# Designing a nanobody against a DUF2922 protein

The target is a DUF2922 domain-containing protein from Sporomusaceae, possibly just one domain of it. The site combines hydrophobic side chains from helix and strand with loops that offer backbone hydrogen bonds and positive charges.

Target sequence: MTKRLEMIFRDEAGKEATLSLVNPKDDLTKAGVMAVMQTVATKRLFQNKNGALVTPVSCQVHTQDTQALA

Starting nanobody (VHH) sequence: QVQLQESGGGLVQAGGSLRLSCAASGTIYKFYSDGWYRQAPGKEREFVAAINSGGGTRYADSVKGRFTISRDNAKNTVYLQMNSLKPEDTAVYYCAVDEVDLYYLSADEYWGQGTQVTVSS

Predicted structure:
């Protein structure tokens, strides 16, 4: 099982941009992740080619599981 | 605790240059922004420049084209190159670091003690 936390922002040009974290903690909450995303946006801690990530939009955890056939 | 140490301040004539340095003594985590702020006597502290972990830079309008922020990751040091200095640039300059650890969901802010820059006419 592989988990990936995806944190979706809007950049300064209005385009969506995603930051990802592989194998996040199991006990994440939406409130906790959104609070950190707000800090990243407010403090402009990260940028892409269009400028800083300035608006948190959403967050989700993707899970992938692979089962070998008998 | 992270301790920030500013250096490079001093007295310079108008039109001159100074380079400020800020060395971090702690651990810098995954996403951060290193910034410079300044405060003149009787005024509120104001933003000057910042550089984030992706290399993105921001400048106050009053310093664009004259100041350049940069980071040497090997030395864990941030620089502010100040050219074409004016008397109105006279202030105490502070280094600050904002950082976030996405695994532990923590956010922290650190400030230095400040270094005086005085620009004479």
């Amino acid at each position: 099982m592989t988990k990936r936390l995806e944190m979706i922002f809007r950049d300064e040009a209005g385009k969506e941009a995603t930051l990802s974290l592989v194998n996040p903690k199991d006990d994440l909450t939406k409130a906790g992740v959104m609070a950190v995303m707000q800090t990243v946006a407010t403090k402009r801690l990260f940028q892409n080619k269009n400028g800083a990530l300035v608006t948190p939009v959403s967050c989700q955890v993707h899970t992938q599981d692979t089962q070998a056939l008998a | 605790q992270v301790q920030l140490q500013e250096s490079g301040g001093g007295l310079v004539q108008a039109g001159g240059s100074l380079r400020l340095s800020c060395a971090a003594s702690g651990t810098i985590y995954k996403f951060y922004s290193d910034g410079w702020y300044r405060q003149a006597p009787g005024k509120e502290r104001e933003f000057v420049a910042a550089i984030n972990s992706g290399g993105g830079t921001r400048y106050a309008d009053s310093v664009k084209g004259r100041f350049t922020i940069s980071r040497d990751n090997a030395k864990n040091t941030v620089y502010l190159q100040m050219n074409s200095l004016k008397p109105e640039d006279t202030a105490v300059y502070y280094c600050a670091v904002d950082e976030v650890d996405l695994y532990y969901l923590s956010a922290d802010e650190y400030w230095g003690q400040g270094t005086q820059v005085t620009v004479s006419s």

All structures and binding effects described here come from computation, and none has been measured. Numbering is sequential along each chain, without an antibody scheme. Target residues are always labelled as such, and the rest belong to the binder.

At the start, all three binding loops take part. In CDR1, F31 rests against target L19 and F46. In CDR2, N52 and S53 hydrogen-bond to the backbone of target R44 and L45, respectively. In CDR3, V100, L105 and A107 cover the helical surface around target V36 and T39. Each candidate modifies the working design, meaning the best so far.

## 1. T57→Y

What does T57→Y in CDR2 do?

It is disfavored by the calculation. T57 only grazes target Q47, and the tyrosine variant cannot be placed reliably, so the contacts leave the loss unexplained.

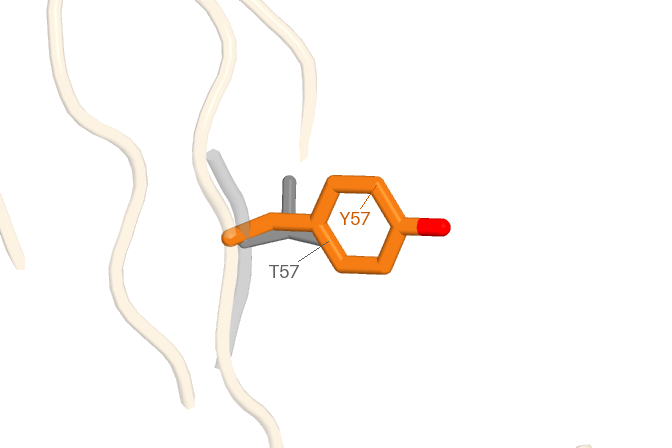
T57→Y is overlaid on the earlier pose, old side chain gray and new orange, with no target residue (blue in other close-ups) near enough to draw. The close-ups each come from a single predicted structure, whose polar contacts are dashed; the discussion ignores those that don't recur across predictions.

## 2. F31→Y/L105→S

How does F31→Y/L105→S, spanning CDR1 and CDR3, fare?

The pair is predicted to diminish binding. F31 meets target L19 and F46, while L105 covers target L28, G32, V33 and V36. No dependable pose emerges. Serine may leave that patch uncovered, but the two effects cannot be separated.

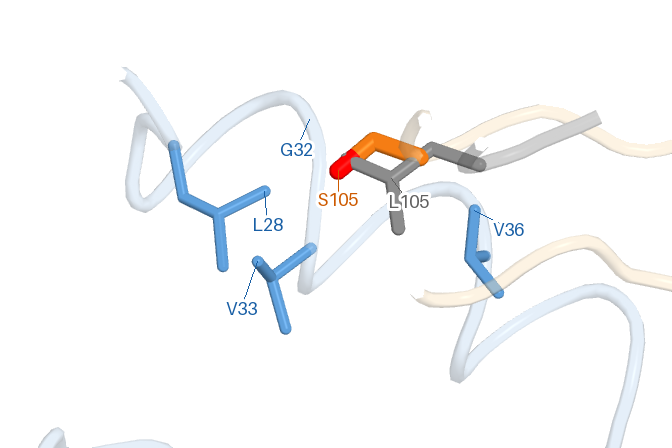
L105→S is shown with target L28, G32, V33 and V36.

## 3. F31→V

What follows from F31→V in CDR1?

Affinity is expected to fall. The variant's placement is uncertain, but a short, branched valine probably cannot span target L19 and F46 as the ring does.

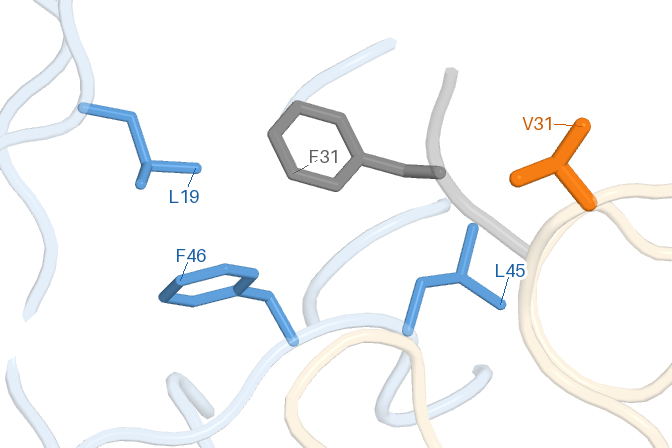
F31→V is overlaid on the earlier pose beside target L19, L45 and F46.

## 4. F31→Y/D98→T

What happens with F31→Y/D98→T, in CDR1 and CDR3?

The calculation favors this pair, which becomes the working design. Y31 keeps the contact with target F46 but not L19. T98 still touches target K43, without the aspartate's salt bridge. S53 also loses its hydrogen bond to target L45, and V100 its contact with target V40. These losses do not explain the gain, and neither change can be credited alone.

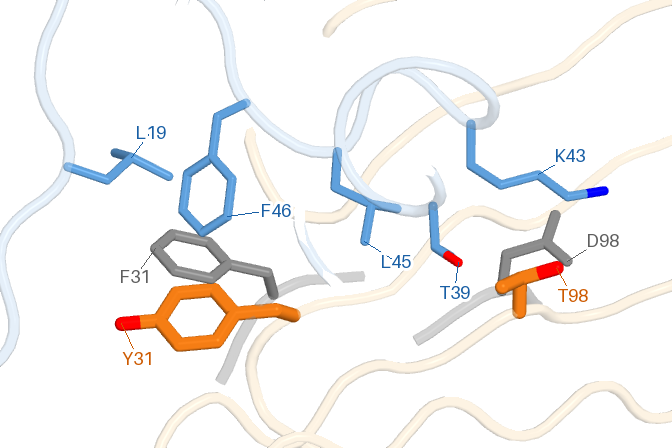
F31→Y/D98→T is shown with target L19, T39, K43, L45 and F46.

## 5. Y31→H/D34→E/T98→D

What is the effect of Y31→H/D34→E/T98→D, which alters CDR1 and restores the CDR3 aspartate?

It is predicted to be very harmful. Beforehand, Y31 contacts target F46, T98 contacts target K43, and D34 has no consistent partner. The smaller, more polar histidine may suit target F46 poorly, but without a reliable pose the cause stays open.

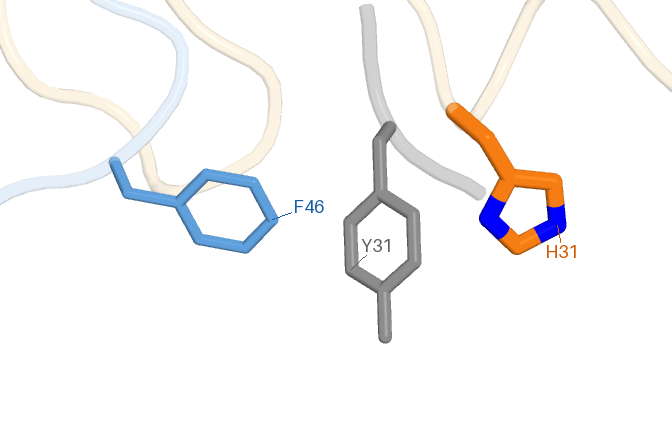
Y31→H is overlaid on the earlier pose beside target F46.

## 6. Y32→E/N52→F/L102→G

How does Y32→E/N52→F/L102→G, one change per CDR, turn out?

The calculation strongly disfavors it and finds no convincing pose. Y32 and L102 make only light contacts, whereas N52 hydrogen-bonds to target Q47 and the target R44 backbone. Phenylalanine's side chain cannot make those bonds, which is one plausible contributor.

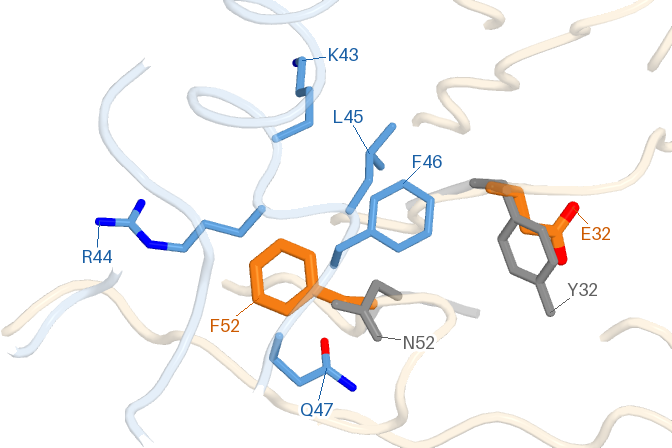
Y32→E/N52→F is overlaid on the earlier pose with target K43 through Q47.

## 7. L102→G

What does L102→G in CDR3 do alone?

It is expected to reduce affinity sharply. L102 merely brushes target L21, V36 and F46, yet the glycine variant has no trustworthy placement. Glycine may loosen this version of the loop as well as removing hydrophobic surface.

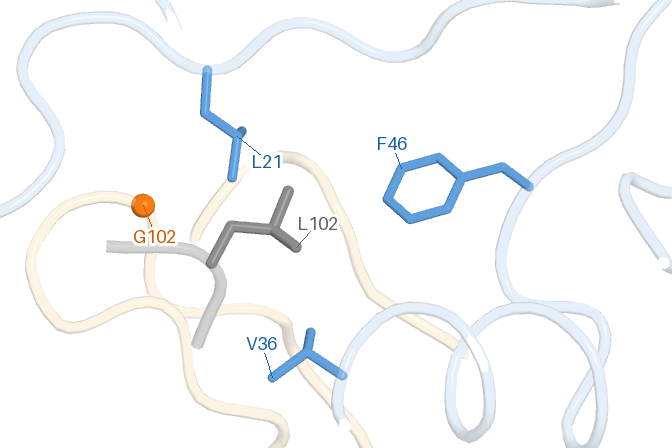
L102→G is shown with target L21, V36 and F46.

## 8. E99→Q

What comes of removing a CDR3 charge with E99→Q?

The change is predicted to boost binding and joins the working design. Neither glutamate nor its neutral counterpart glutamine touches the target consistently, so contacts give no explanation. An indirect effect on loop shape is possible.

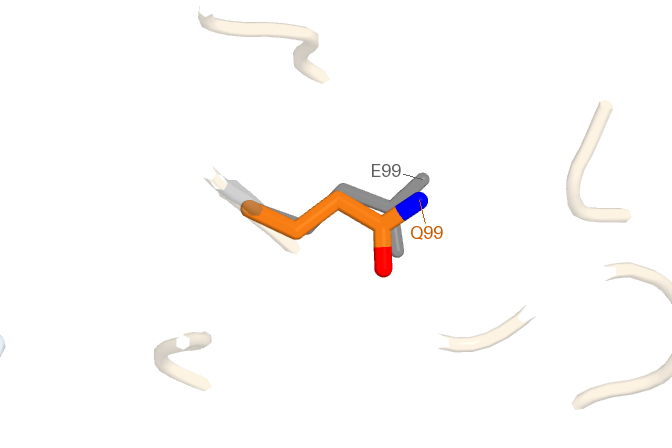
E99→Q is shown with no target residue near enough to draw.

## 9. Y103→E/Y104→G

How does replacing adjacent CDR3 tyrosines through Y103→E/Y104→G fare?

This candidate is predicted to be harmful. Y103 lies against target L21, P24 and K25, while E103 only skims target L21. G104 turns a faint contact with target K25 into a backbone hydrogen bond, and L105 trades target V33 for target L5. The lost aromatic packing may outweigh the new bond.

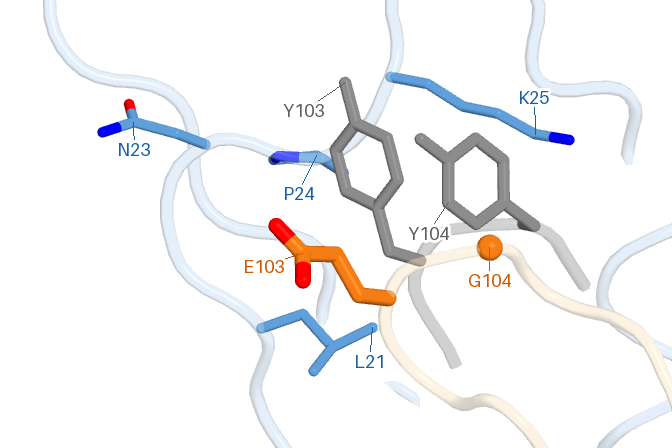
Y103→E/Y104→G is shown with target L21, N23, P24 and K25.

## 10. G56→Q

What happens when G56→Q adds a side chain to CDR2?

Predicted binding diminishes. Q56 sits against target Q47, which glycine hardly reaches, and L102 gains contact with target F46. The added contacts do not account for the decline, though the backbone here may prefer glycine.

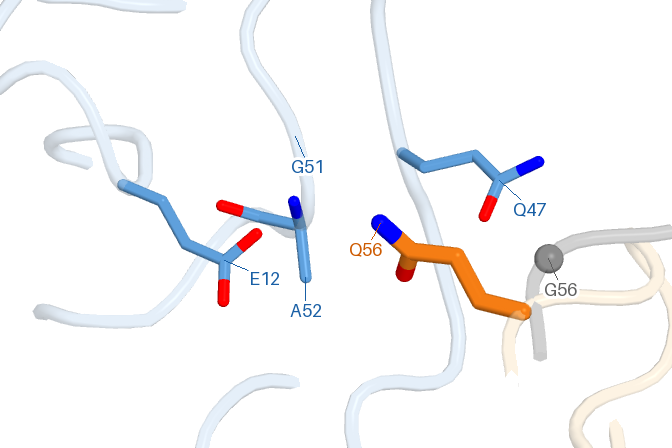
G56→Q is shown with target E12, Q47, G51 and A52.

## 11. S33→E/Y103→H/L105→P

What results from S33→E/Y103→H/L105→P, in CDR1 and CDR3?

A large drop in affinity is expected. S33 lightly touches target K43 and L45, Y103 covers target L21, P24 and K25, and L105 meets target K25, L28, V33 and V36. The variant's pose is unresolved. Proline could distort CDR3, although any of the changes may contribute.

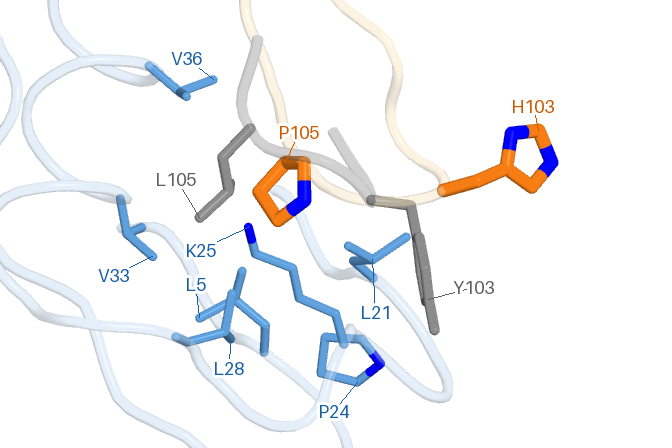
Y103→H/L105→P is shown with target residues including L21, P24, K25, L28 and V36.

## 12. L102→G/Y103→E

How does the CDR3 pair L102→G/Y103→E compare?

It is heavily disfavored by the calculation. It removes the leucine touching target M7 and the ring lying along target L21, P24 and K25. No reliable pose results, plausibly because nothing replaces that packing.

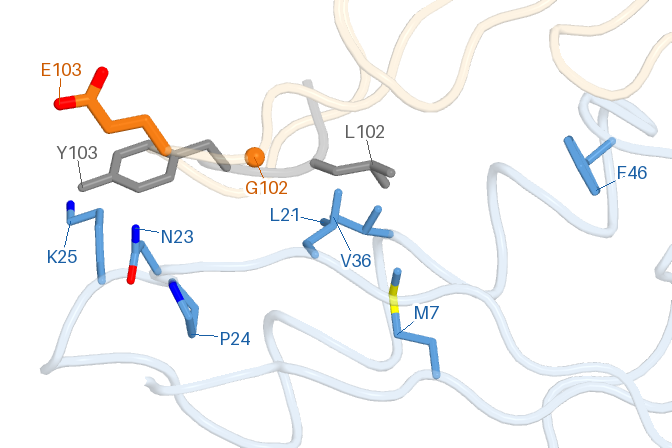
L102→G/Y103→E is shown with target residues including M7, L21, P24 and K25.

## 13. L102→G/Y104→G/L105→S

What does shrinking CDR3 side chains through L102→G/Y104→G/L105→S do?

The combination is expected to enhance affinity and becomes the working design. Position 102 leaves target M7 for light contact with target L21, V22 and N23. Y104 only grazed target K25, whereas G104 approaches target L5, L21, L28, V33 and V36. S105 keeps just traces of the leucine's packing.

Elsewhere, K30 and Y31 gain hydrogen bonds to the target S20 backbone, and Y31 reaches target L19, while V100 loses target L45 and Y103 loses target P24. A slimmer CDR3 seems to settle differently, letting CDR1 engage the strand. Each change has appeared in a disfavored candidate, so their value probably depends on context.

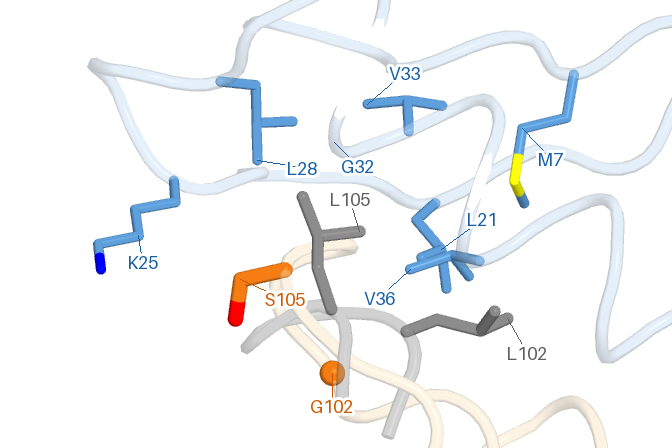
L102→G/L105→S is shown with target residues including M7, L21, K25, L28 and V36.

## 14. Y103→I/S106→I

What is the outcome of Y103→I/S106→I in CDR3?

Binding is predicted to diminish greatly. I103 preserves the packing and backbone hydrogen bond with target K25 and adds target P24. Like serine, I106 scarcely reaches target V36. The contacts do not explain the loss, though β-branched residues might strain this loop.

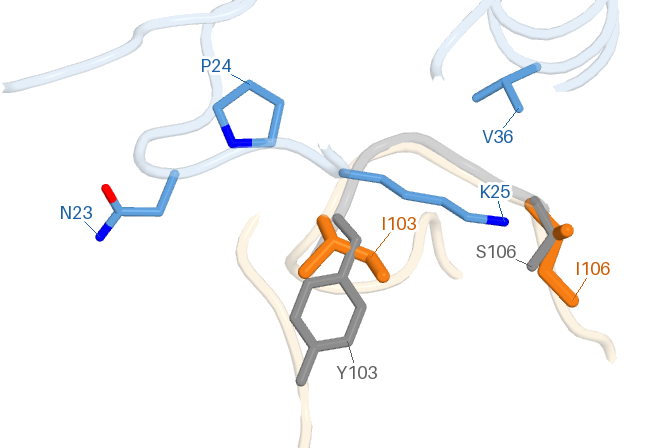
Y103→I/S106→I is shown with target N23, P24, K25 and V36.

## 15. Y31→Q

How does Y31→Q in CDR1 fare?

The calculation disfavors it by a wide margin. Y31 now nestles against target L19, L21 and F46 and bonds to the target S20 backbone. The variant cannot be placed with confidence. Glutamine can hydrogen-bond, but presumably cannot replace the ring's broad surface.

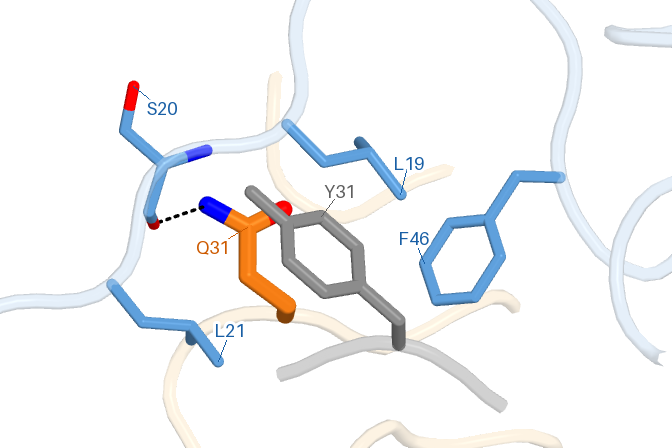
Y31→Q is shown with target L19, S20, L21 and F46.

## 16. S53→R/G102→D

What happens when S53→R/G102→D adds charges to CDR2 and CDR3?

The pair is predicted to be highly harmful. R53 contacts target F46 but loses serine's hydrogen bonds to the target L45 backbone. D102, like glycine, skims target L21, V22 and N23. The lost bonds are a likely cause, though aspartate may carry its own cost.

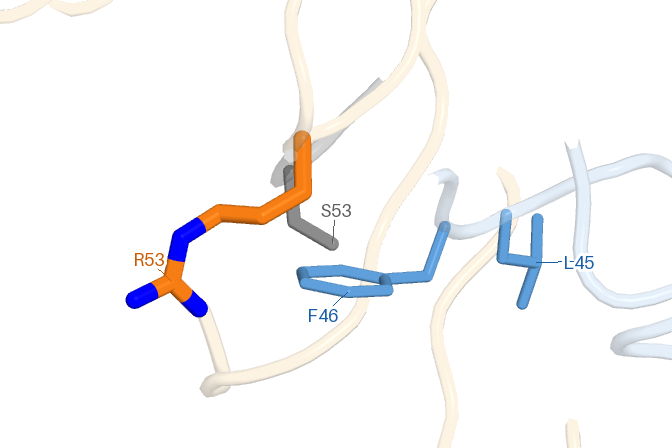
S53→R is shown with target L45 and F46.

## 17. G104→L

What does G104→L in CDR3 bring?

It is expected to reduce affinity severely. G104 lies just within reach of target L5, L21, L28, V33 and V36. Leucine matches that hydrophobic chemistry but yields no dependable pose, suggesting that the remodelled loop needs glycine's small size or flexibility.

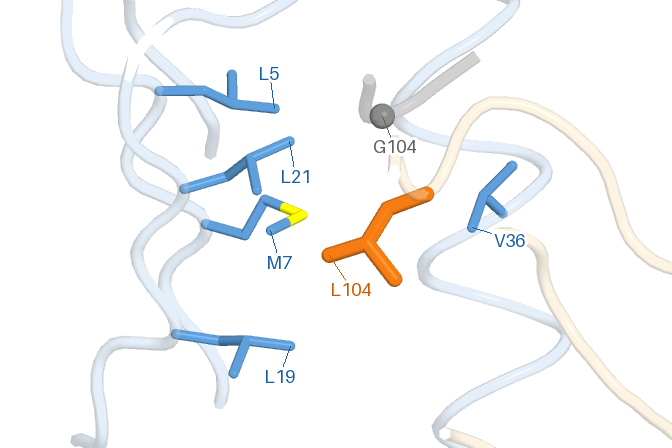
G104→L is shown with target L5, M7, L19, L21 and V36.

## 18. Y103→E

How does Y103→E in CDR3 fare by itself?

It is predicted to be helpful and enters the working design. E103 keeps tyrosine's packing and backbone hydrogen bond with target K25. Attraction to the lysine's positive charge could explain the gain, although no salt bridge is seen. Candidates 9 and 12 paired this change with others in the earlier loop, where the ring had more packing to lose.

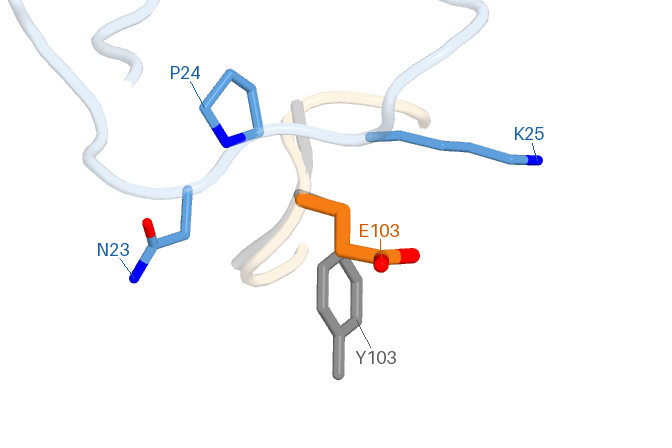
Y103→E is shown with target N23, P24 and K25.

## 19. Y31→N

What follows from Y31→N in CDR1?

Predicted binding falls steeply. Y31 contacts target L19, S20, L21 and F46 and hydrogen-bonds to the strand's backbone. The variant's placement is uncertain, but a small polar amide probably cannot do both jobs.

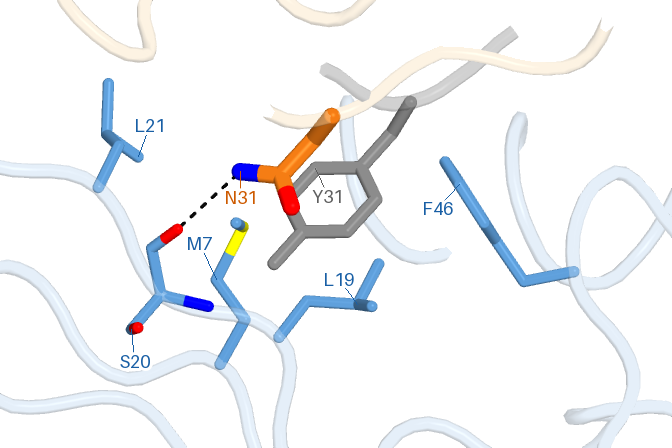
Y31→N is shown with target M7, L19, S20, L21 and F46.

## What this target wants from a binder

Candidate 18 is the best overall, carrying F31→Y/D98→T/E99→Q/L102→G/Y103→E/Y104→G/L105→S. The calculation strongly favors it over the start and models its interface with confidence.

Final sequence: QVQLQESGGGLVQAGGSLRLSCAASGTIYKYYSDGWYRQAPGKEREFVAAINSGGGTRYADSVKGRFTISRDNAKNTVYLQMNSLKPEDTAVYYCAVTQVDGEGSSADEYWGQGTQVTVSS

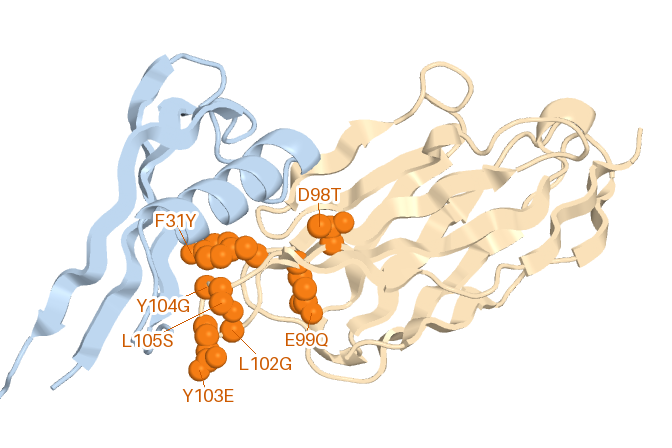
The final complex shows the target in pale blue and the binder in pale orange, with side chains that differ from the start as orange spheres.

The predictions favor a large aromatic residue at position 31. Tyrosine covers target L19, L21 and F46 and, along with K30, bonds to the target S20 backbone. In CDR2 they favor keeping small, polar N52 and S53 against the backbone of target R44 and L45, although neither was changed alone.

In CDR3, the favored arrangement has G102, G104 and S105 together, a neutral Q99, and E103 beside target K25. T98, V100 and A107 supply compact packing against target L45, V36 and T39, respectively, and E109 forms a salt bridge with target K43.

The predictions argue against valine or amides at position 31, glutamine at 56, tyrosine at 57 and leucine at 104 in the slimmed loop. They also disfavor glycine at 102 while Y104 and L105 remain, so CDR3 is best judged as a unit.